Biochemist: The target is a histidine phosphatase family protein: MRQLLLLRHAKSSWDDPGLPDHDRPLDSRGRRDAAAMGEAMRRLGLSPDIVLVSSARRTLETLAAIEPLEGSPLVDEHAELYLAPAEKMLAMLHAVPETARSVLLIGHNPGLHDLALALIGPSGLASGGEDARRLGEKYPTGALAEFAIATPWWGVEEGGGRLVRFLCPKDLPAAHG

The starting design is a 67-residue minibinder: SLRREFEREMLAAVRAAGDEIDIEDFMQQFLRQLGRARSEEEMREVFRRFFAEAEAAERRYRRRLGR

Modelled complex:
């Protein structure tokens, strides 16, 4: 059984319209949301072996804000993940070393949302309860989807993921003192 | 430029809509379509369509707040 964690970058700043999109940073709300998600990941024992992260500033800052990650994962930054479609993300998953048991992918919509929908499939969406319903409606910034994968990485395909949980920042406790 | 002017105006409209709009999704879709426009006419059409959507969202937001 393999674990796939899909994380959409946290809320980013639009305060500087002169910045190229690739270079937009997180805003203060996004930094707090990402930090809260990092704490939730540690509490839940979500400890990726490999992190695949888009080269965009907002995805890298999301990674920085969720740290520390238990187990010192290998971090692979990829320009090809910037605004990548779902098929590109899936192809990258097919290339993950089979020694990795848990992969975290930090990326962007619509590709990330499309990938999550493809993995759960129509049957999983219909039968998956509240988390599946929410995933079917939208994938907010800073949200984390956890999938259980029963195949090797090279064999991951549509319908091949079981949604274990879908965490949105609004589900998390406010920053604890 | 016209693109930057449209971006600024759209950001203001989206911000006025509060949490009725996911600013990240909305702006990404807007800027992607704006970038594919092949003429000023097409850019204005993209702007008009998204702007109407943002204004509708603002009306929903204000209604929810009783304003």
């Amino acid at each position: 059984m393999r674990q796939l964690l899909l994380l959409r970058h946290a809320k980013s700043s639009w305060d500087d319209p002169g910045l190229p999109d690739h270079d937009r940073p997180l805003d203060s709300r996004g930094r707090r949301d990402a930090a809260a998600m990092g704490e939730a990941m540690r509490r839940l024992g979500l400890s990726p072996d490999i992190v695949l992260v888009s080269s965009a500033r907002r995805t890298l800052e999301t990674l920085a804000a969720i740290e520390p990650l238990e187990g010192s994962p290998l971090v692979d930054e990829h320009a090809e993940l910037y605004l990548a479609p779902a098929e590109k993300m899936l192809a990258m998953l097919h290339a993950v070393p089979e020694t990795a048991r848990s992969v975290l992918l930090i990326g962007h919509n619509p590709g990330l949302h499309d990938l999550a929908l493809a993995l759960i499939g129509p049957s999983g969406l219909a039968s998956g309860g509240e988390d599946a319903r929410r995933l079917g409606e939208k994938y907010p910034t800073g949200a984390l989807a956890e999938f259980a994968i029963a195949t090797p990485w090279w064999g991951v395909e549509e319908g091949g993921g079981r949604l274990v949980r879908f965490l949105c920042p609004k589900d998390l406790p406010a920053a604890h003192g | 430029s016209l693109r930057r002017e449209f971006e600024r105006e759209m950001l203001a409209a989206v911000r006025a809509a509060g949490d009725e709009i996911d600013i990240e999704d909305f702006m990404q879709q807007f800027l992607r379509q704006l970038g594919r426009a092949r003429s000023e006419e097409e850019m204005r059409e993209v702007f008009r369509r998204f702007f109407a959507e943002a204004e509708a969202a603002e009306r929903r937001y204000r209604r929810r707040l009783g304003r």

How does it sit?

Structural biologist: Every structure and binding outcome here is computed, not measured. Binder L11 in helix 1 and I23, E24, M27 and L31 in helix 2 gather around W14, a target loop tryptophan. Binder D22 and D25 form salt bridges with target R8, and binder R15 pairs with target D15.

Biochemist: Binder E24 also touches target H9 and T141, hydrogen-bonds to S12 and pairs with R24 and R58. Does the E24D variant lose affinity?

Structural biologist: No, it gains a great deal of predicted affinity and becomes the best design so far. Aspartate keeps those contacts except target W14 and R58. Fewer contacts don't explain a gain, but the shorter acid may fit beside S12 with less strain.

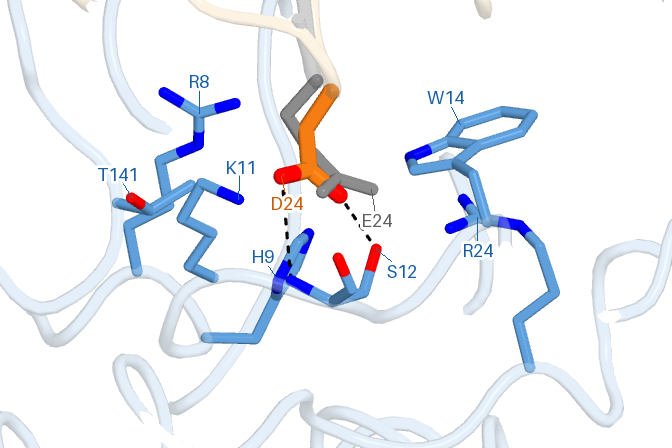
E24D near target H9, S12, R24 and T141, with the old side chain gray, the new one orange and target residues blue. In every panel, a dashed line is a polar contact in that particular model; the text goes by what most predictions agree on, which may be fewer bonds.

Biochemist: Binder Q28, in helix 2, hydrogen-bonds to the backbone of target N109. Tighter or looser binding after Q28E?

Structural biologist: Looser, by prediction, so the mutation is set aside. The glutamate pairs with target R58, but the backbone bond goes, as does binder D24's salt bridge to target R24. In this setting, the new charge apparently doesn't repay those losses.

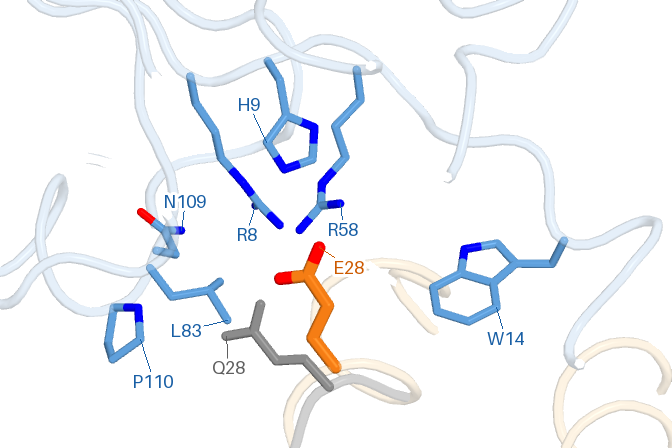
Q28E with target R8, R58 and N109.

Biochemist: Binder I23 rests against target W14, while M43 in helix 3 has no lasting target contact. Is I23S with M43I a gain or a loss?

Structural biologist: Seemingly a loss in modelled binding, and neither is kept. Serine only grazes target K11 and W14, I43 makes no lasting contact, and binder Q28 switches its hydrogen bond from target N109 to D21. Lost hydrophobic packing is the likelier cause, though the mutations aren't separated.

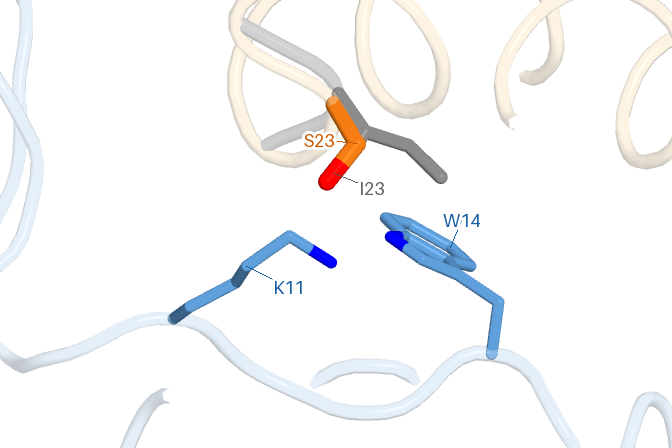
I23S beside target K11 and W14.

Biochemist: Is I23P, replacing that same isoleucine against target W14, likely to strengthen binding?

Structural biologist: No, it is predicted to weaken it greatly, so isoleucine stays. The binder can't be placed reliably. Proline lacks a backbone amide hydrogen and has a rigid ring, which may disturb the start of helix 2 or cover the tryptophan poorly.

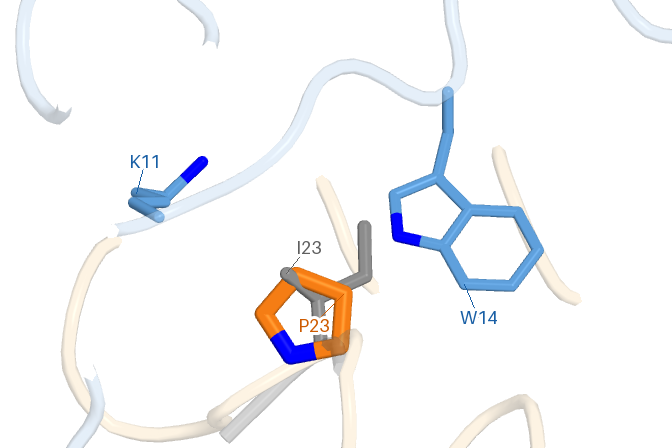
I23P beside target K11 and W14.

Biochemist: Binder L11 meets target W14 from helix 1. Does L11V lose affinity?

Structural biologist: No, it gains predicted affinity and joins E24D in the best design so far. Valine still touches W14. Binder E7 gains a hydrogen bond to target G18's backbone, and binder D24 settles against target S12 while losing its salt bridge to R24. The smaller side chain may let helix 1 sit closer.

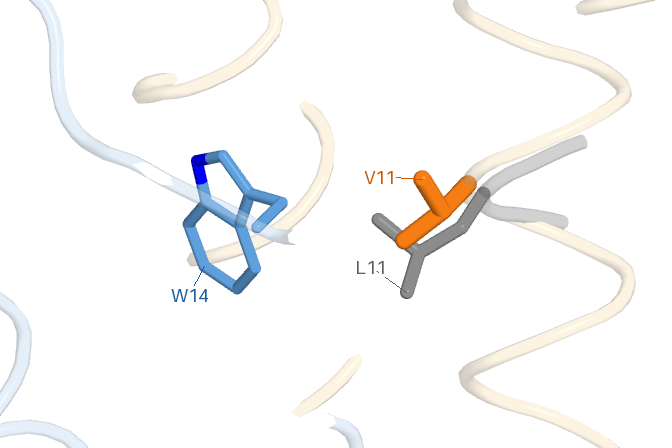
L11V beside target W14.

Biochemist: Binder I23 touches target W14, and binder D24 lies against target H9, S12 and T141, hydrogen-bonding to S12. Tighter or looser after I23Y with D24L?

Structural biologist: Far looser in the prediction, so both are dropped. No dependable binding arrangement emerges. Leucine's side chain cannot make aspartate's hydrogen bonds, and tyrosine may be too bulky; either could be responsible.

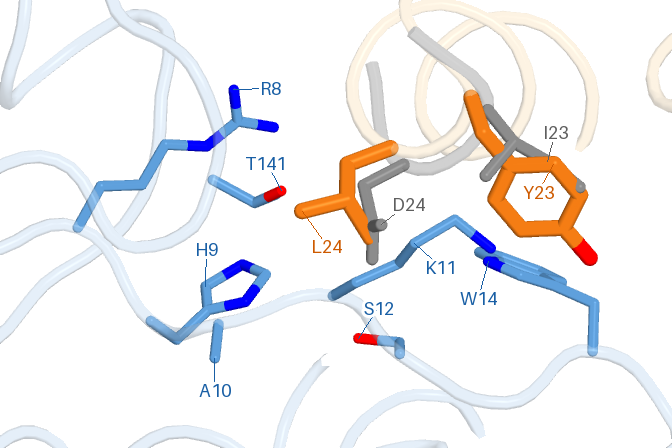
D24L and I23Y laid onto the earlier design's pose, near target H9, S12, W14 and T141.

Biochemist: Binder D22, in the loop before helix 2, pairs with target R8. In your view, is D22E a gain or a loss?

Structural biologist: Seemingly a large loss in computed binding, so D22 stays. The binder's placement is too uncertain to read contacts from. With the charge unchanged, I suspect aspartate's length suits the loop, perhaps by capping the helix.

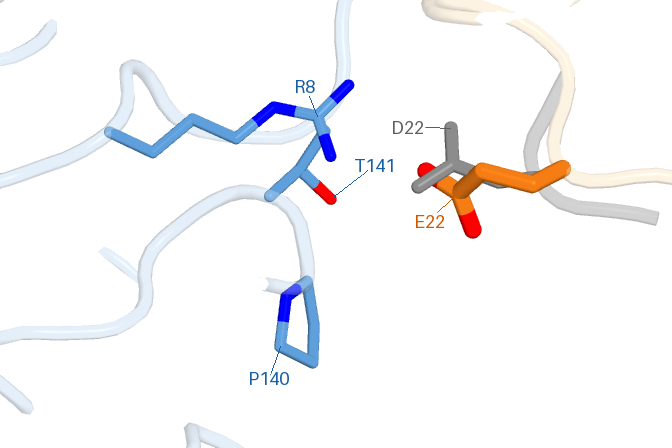
D22E near target R8, P140 and T141.

Biochemist: Binder D24 hydrogen-bonds to target S12, beside H9 and T141. Is going back with D24E likely to strengthen binding now that V11 is present?

Structural biologist: No, predicted binding weakens sharply, and D24 is retained. Glutamate keeps the S12 bonds, adds packing and a hydrogen bond with target W14, and pairs with target R24. Again the longer acid touches more and fares worse, suggesting that fit matters most here.

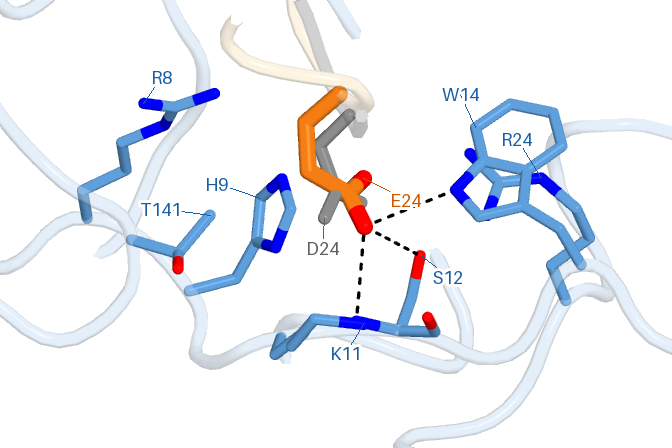
D24E among target H9, S12, W14 and R24.

Biochemist: Does I23F lose affinity, with a ring replacing the binder isoleucine against target W14?

Structural biologist: Yes, much of the predicted affinity is lost, and I23 stays. Phenylalanine touches target K11 and W14, binder E7 pairs with target R24, and binder R8 meets target P17. These added contacts don't explain the loss; possibly the ring's shape seats the helix less well.

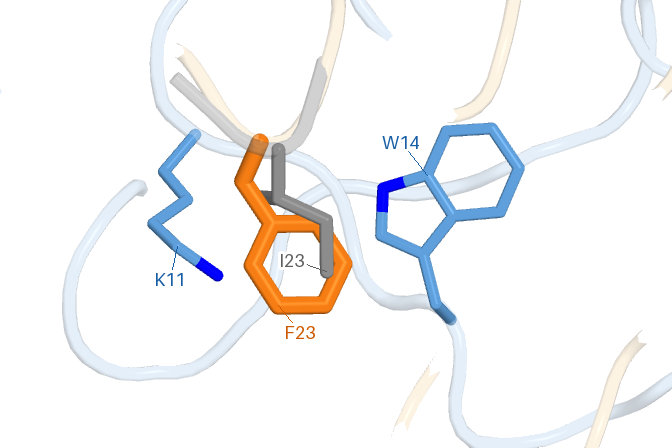
I23F beside target K11 and W14.

Biochemist: Binder E7, in helix 1, touches target P17 and bonds to G18's backbone, while binder M27 lies against target W14. Tighter or looser after E7A with M27V?

Structural biologist: Much looser, as modelled, so neither is carried forward. Alanine still touches P17, and valine W14. Binder D24 regains target R24, but the G18 bond goes and binder R4 leaves P17. A weaker hold on that loop or valine's poor helix propensity could contribute.

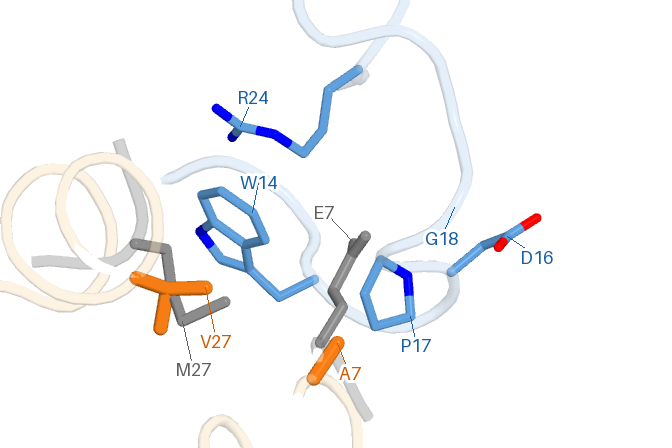
E7A and M27V with target W14, P17 and G18.

Biochemist: Binder Q29, in helix 2, has no consistent target contact. Is Q29D a gain or a loss?

Structural biologist: Seemingly neither; the prediction is a wash, and Q29 stays. Aspartate finds no steady partner either, which probably explains the indifference, although binder E7 picks up target R24 and binder R8 touches target P17.

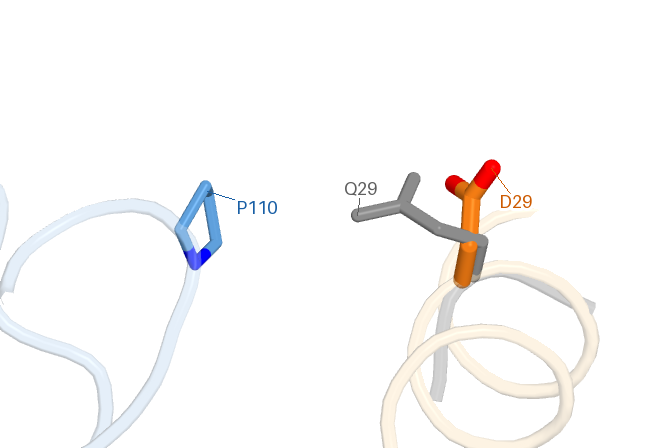
Q29D near target P110.

Biochemist: Binder I23 meets target W14, and binder Q28 touches target L83 and bonds to N109's backbone. Is I23Y with Q28T likely to strengthen binding?

Structural biologist: No, it is expected to weaken it greatly, and both are discarded. Tyrosine still meets W14, but threonine only brushes target W14, D21, R58 and L83. Binder R4, E7 and V11 lose their contacts with target P17, G18 and W14, respectively. The ring may displace helix 1, or threonine may be too short.

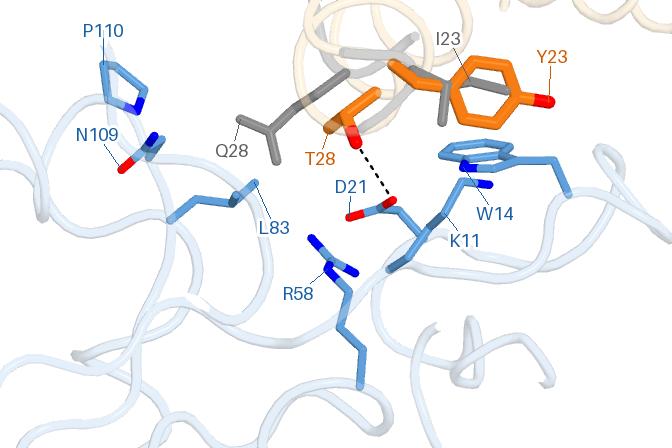
Q28T and I23Y with target W14, D21, R58, L83 and N109.

Biochemist: Binder Q28 contacts target L83 and N109, while binder R32, a helical turn along, has no steady partner. Does Q28E with R32Y lose affinity?

Structural biologist: No, it gains predicted affinity, and both join the best design so far. The binder shifts. E28 forms salt bridges with target R8 and R58, hydrogen-bonds to H9, H108 and N109's backbone, and touches L83. Y32 lies against target P85 and P110. Binder R4 moves from target P17 to P20, and binder E7 trades target P17 and G18 for a bond to D21's backbone, close to that residue's like charge.

Q28E alone is unfavorable in the earlier L11 design, so the tyrosine may support a pose that lets glutamate enter this basic pocket. Neither mutation can take sole credit.

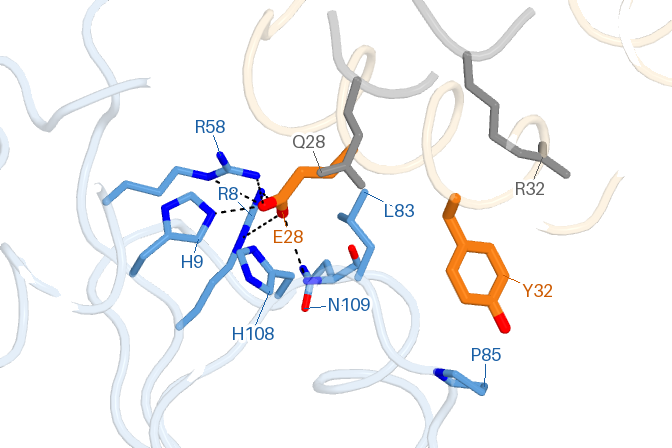
Q28E and R32Y with target R8, H9, R58, P85 and H108.

Biochemist: With binder E28 among those target arginines and histidines, is binding tighter or looser after E28N?

Structural biologist: Looser, by prediction, so E28 stays. Asparagine hydrogen-bonds to target R8 and H9 but loses the salt bridges, while binder D25 gains one with target K138. This pose probably needs glutamate's charge, reach or both.

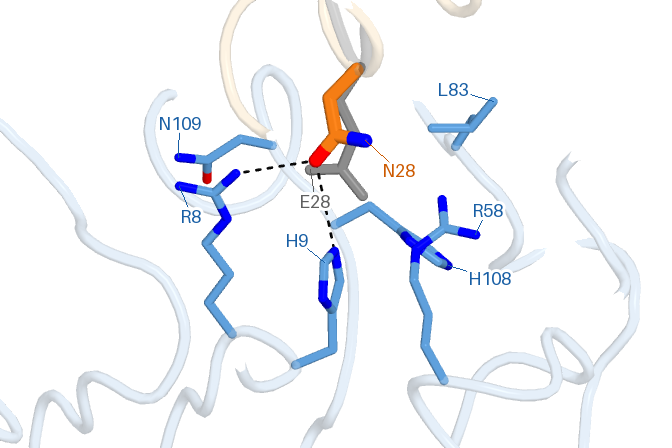
E28N among target R8, H9, R58 and H108.

Biochemist: Binder M27 touches target W14, and binder E28 fills the basic pocket. Is M27L with E28M a gain or a loss?

Structural biologist: Seemingly a large loss in predicted binding, and neither is kept. The pose moves, with leucine against target W14 and methionine against W14 and L83. Binder R4 and E7 leave target P20 and D21, E7 returns to target P17, and binder R15 and D22 pair with target D15 and R8, respectively. Losing the pocket's polar network is a plausible cause, but M27L may contribute.

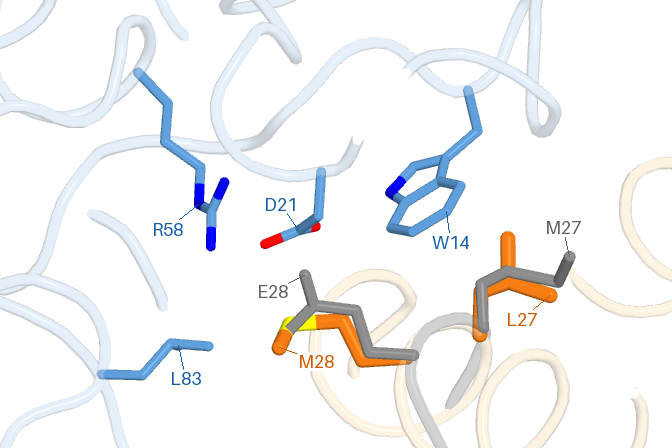
E28M and M27L near target W14, D21, R58 and L83, with the old binder laid onto the new pose.

Biochemist: Which design is best overall?

Structural biologist: The one carrying L11V, E24D, Q28E and R32Y, predicted to bind far better than the start, with a confidently modelled interface: SLRREFEREMVAAVRAAGDEIDIDDFMEQFLYQLGRARSEEEMREVFRRFFAEAEAAERRYRRRLGR

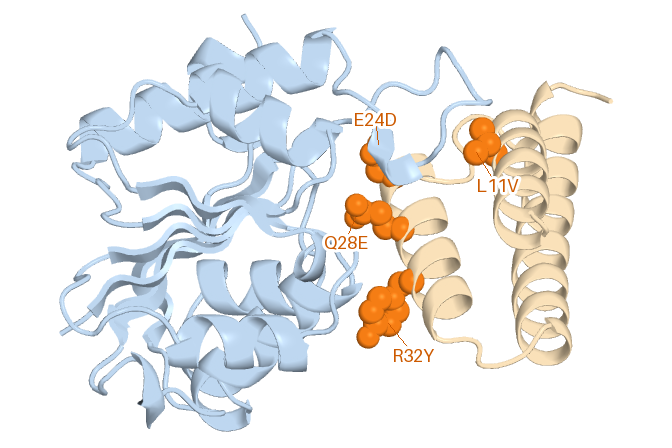
The final complex, with the target pale blue, the binder pale orange and side chains that differ from the start as orange spheres.

Biochemist: What does this target want from a binder?

Structural biologist: The predictions favor nonpolar side chains around target W14: valine at binder position 11, isoleucine at 23 and methionine at 27, though 27 is never varied alone. They favor a short acid at 24, bonded to target S12, and glutamate at 28, reaching target R8, R58, H9 and H108, when accompanied by tyrosine at 32 against target P85 and P110. Binder D25 adds a salt bridge to target R8, and position 29 tolerates aspartate in the earlier pose.

They disfavor lengthening the aspartates at 22 or 24, proline or phenylalanine at 23, and removing the charge at 28 once it sits in the pocket. Serine and tyrosine at 23 also fare poorly, though both appear only alongside other mutations. Side chains that fit appear to matter more than extra contacts.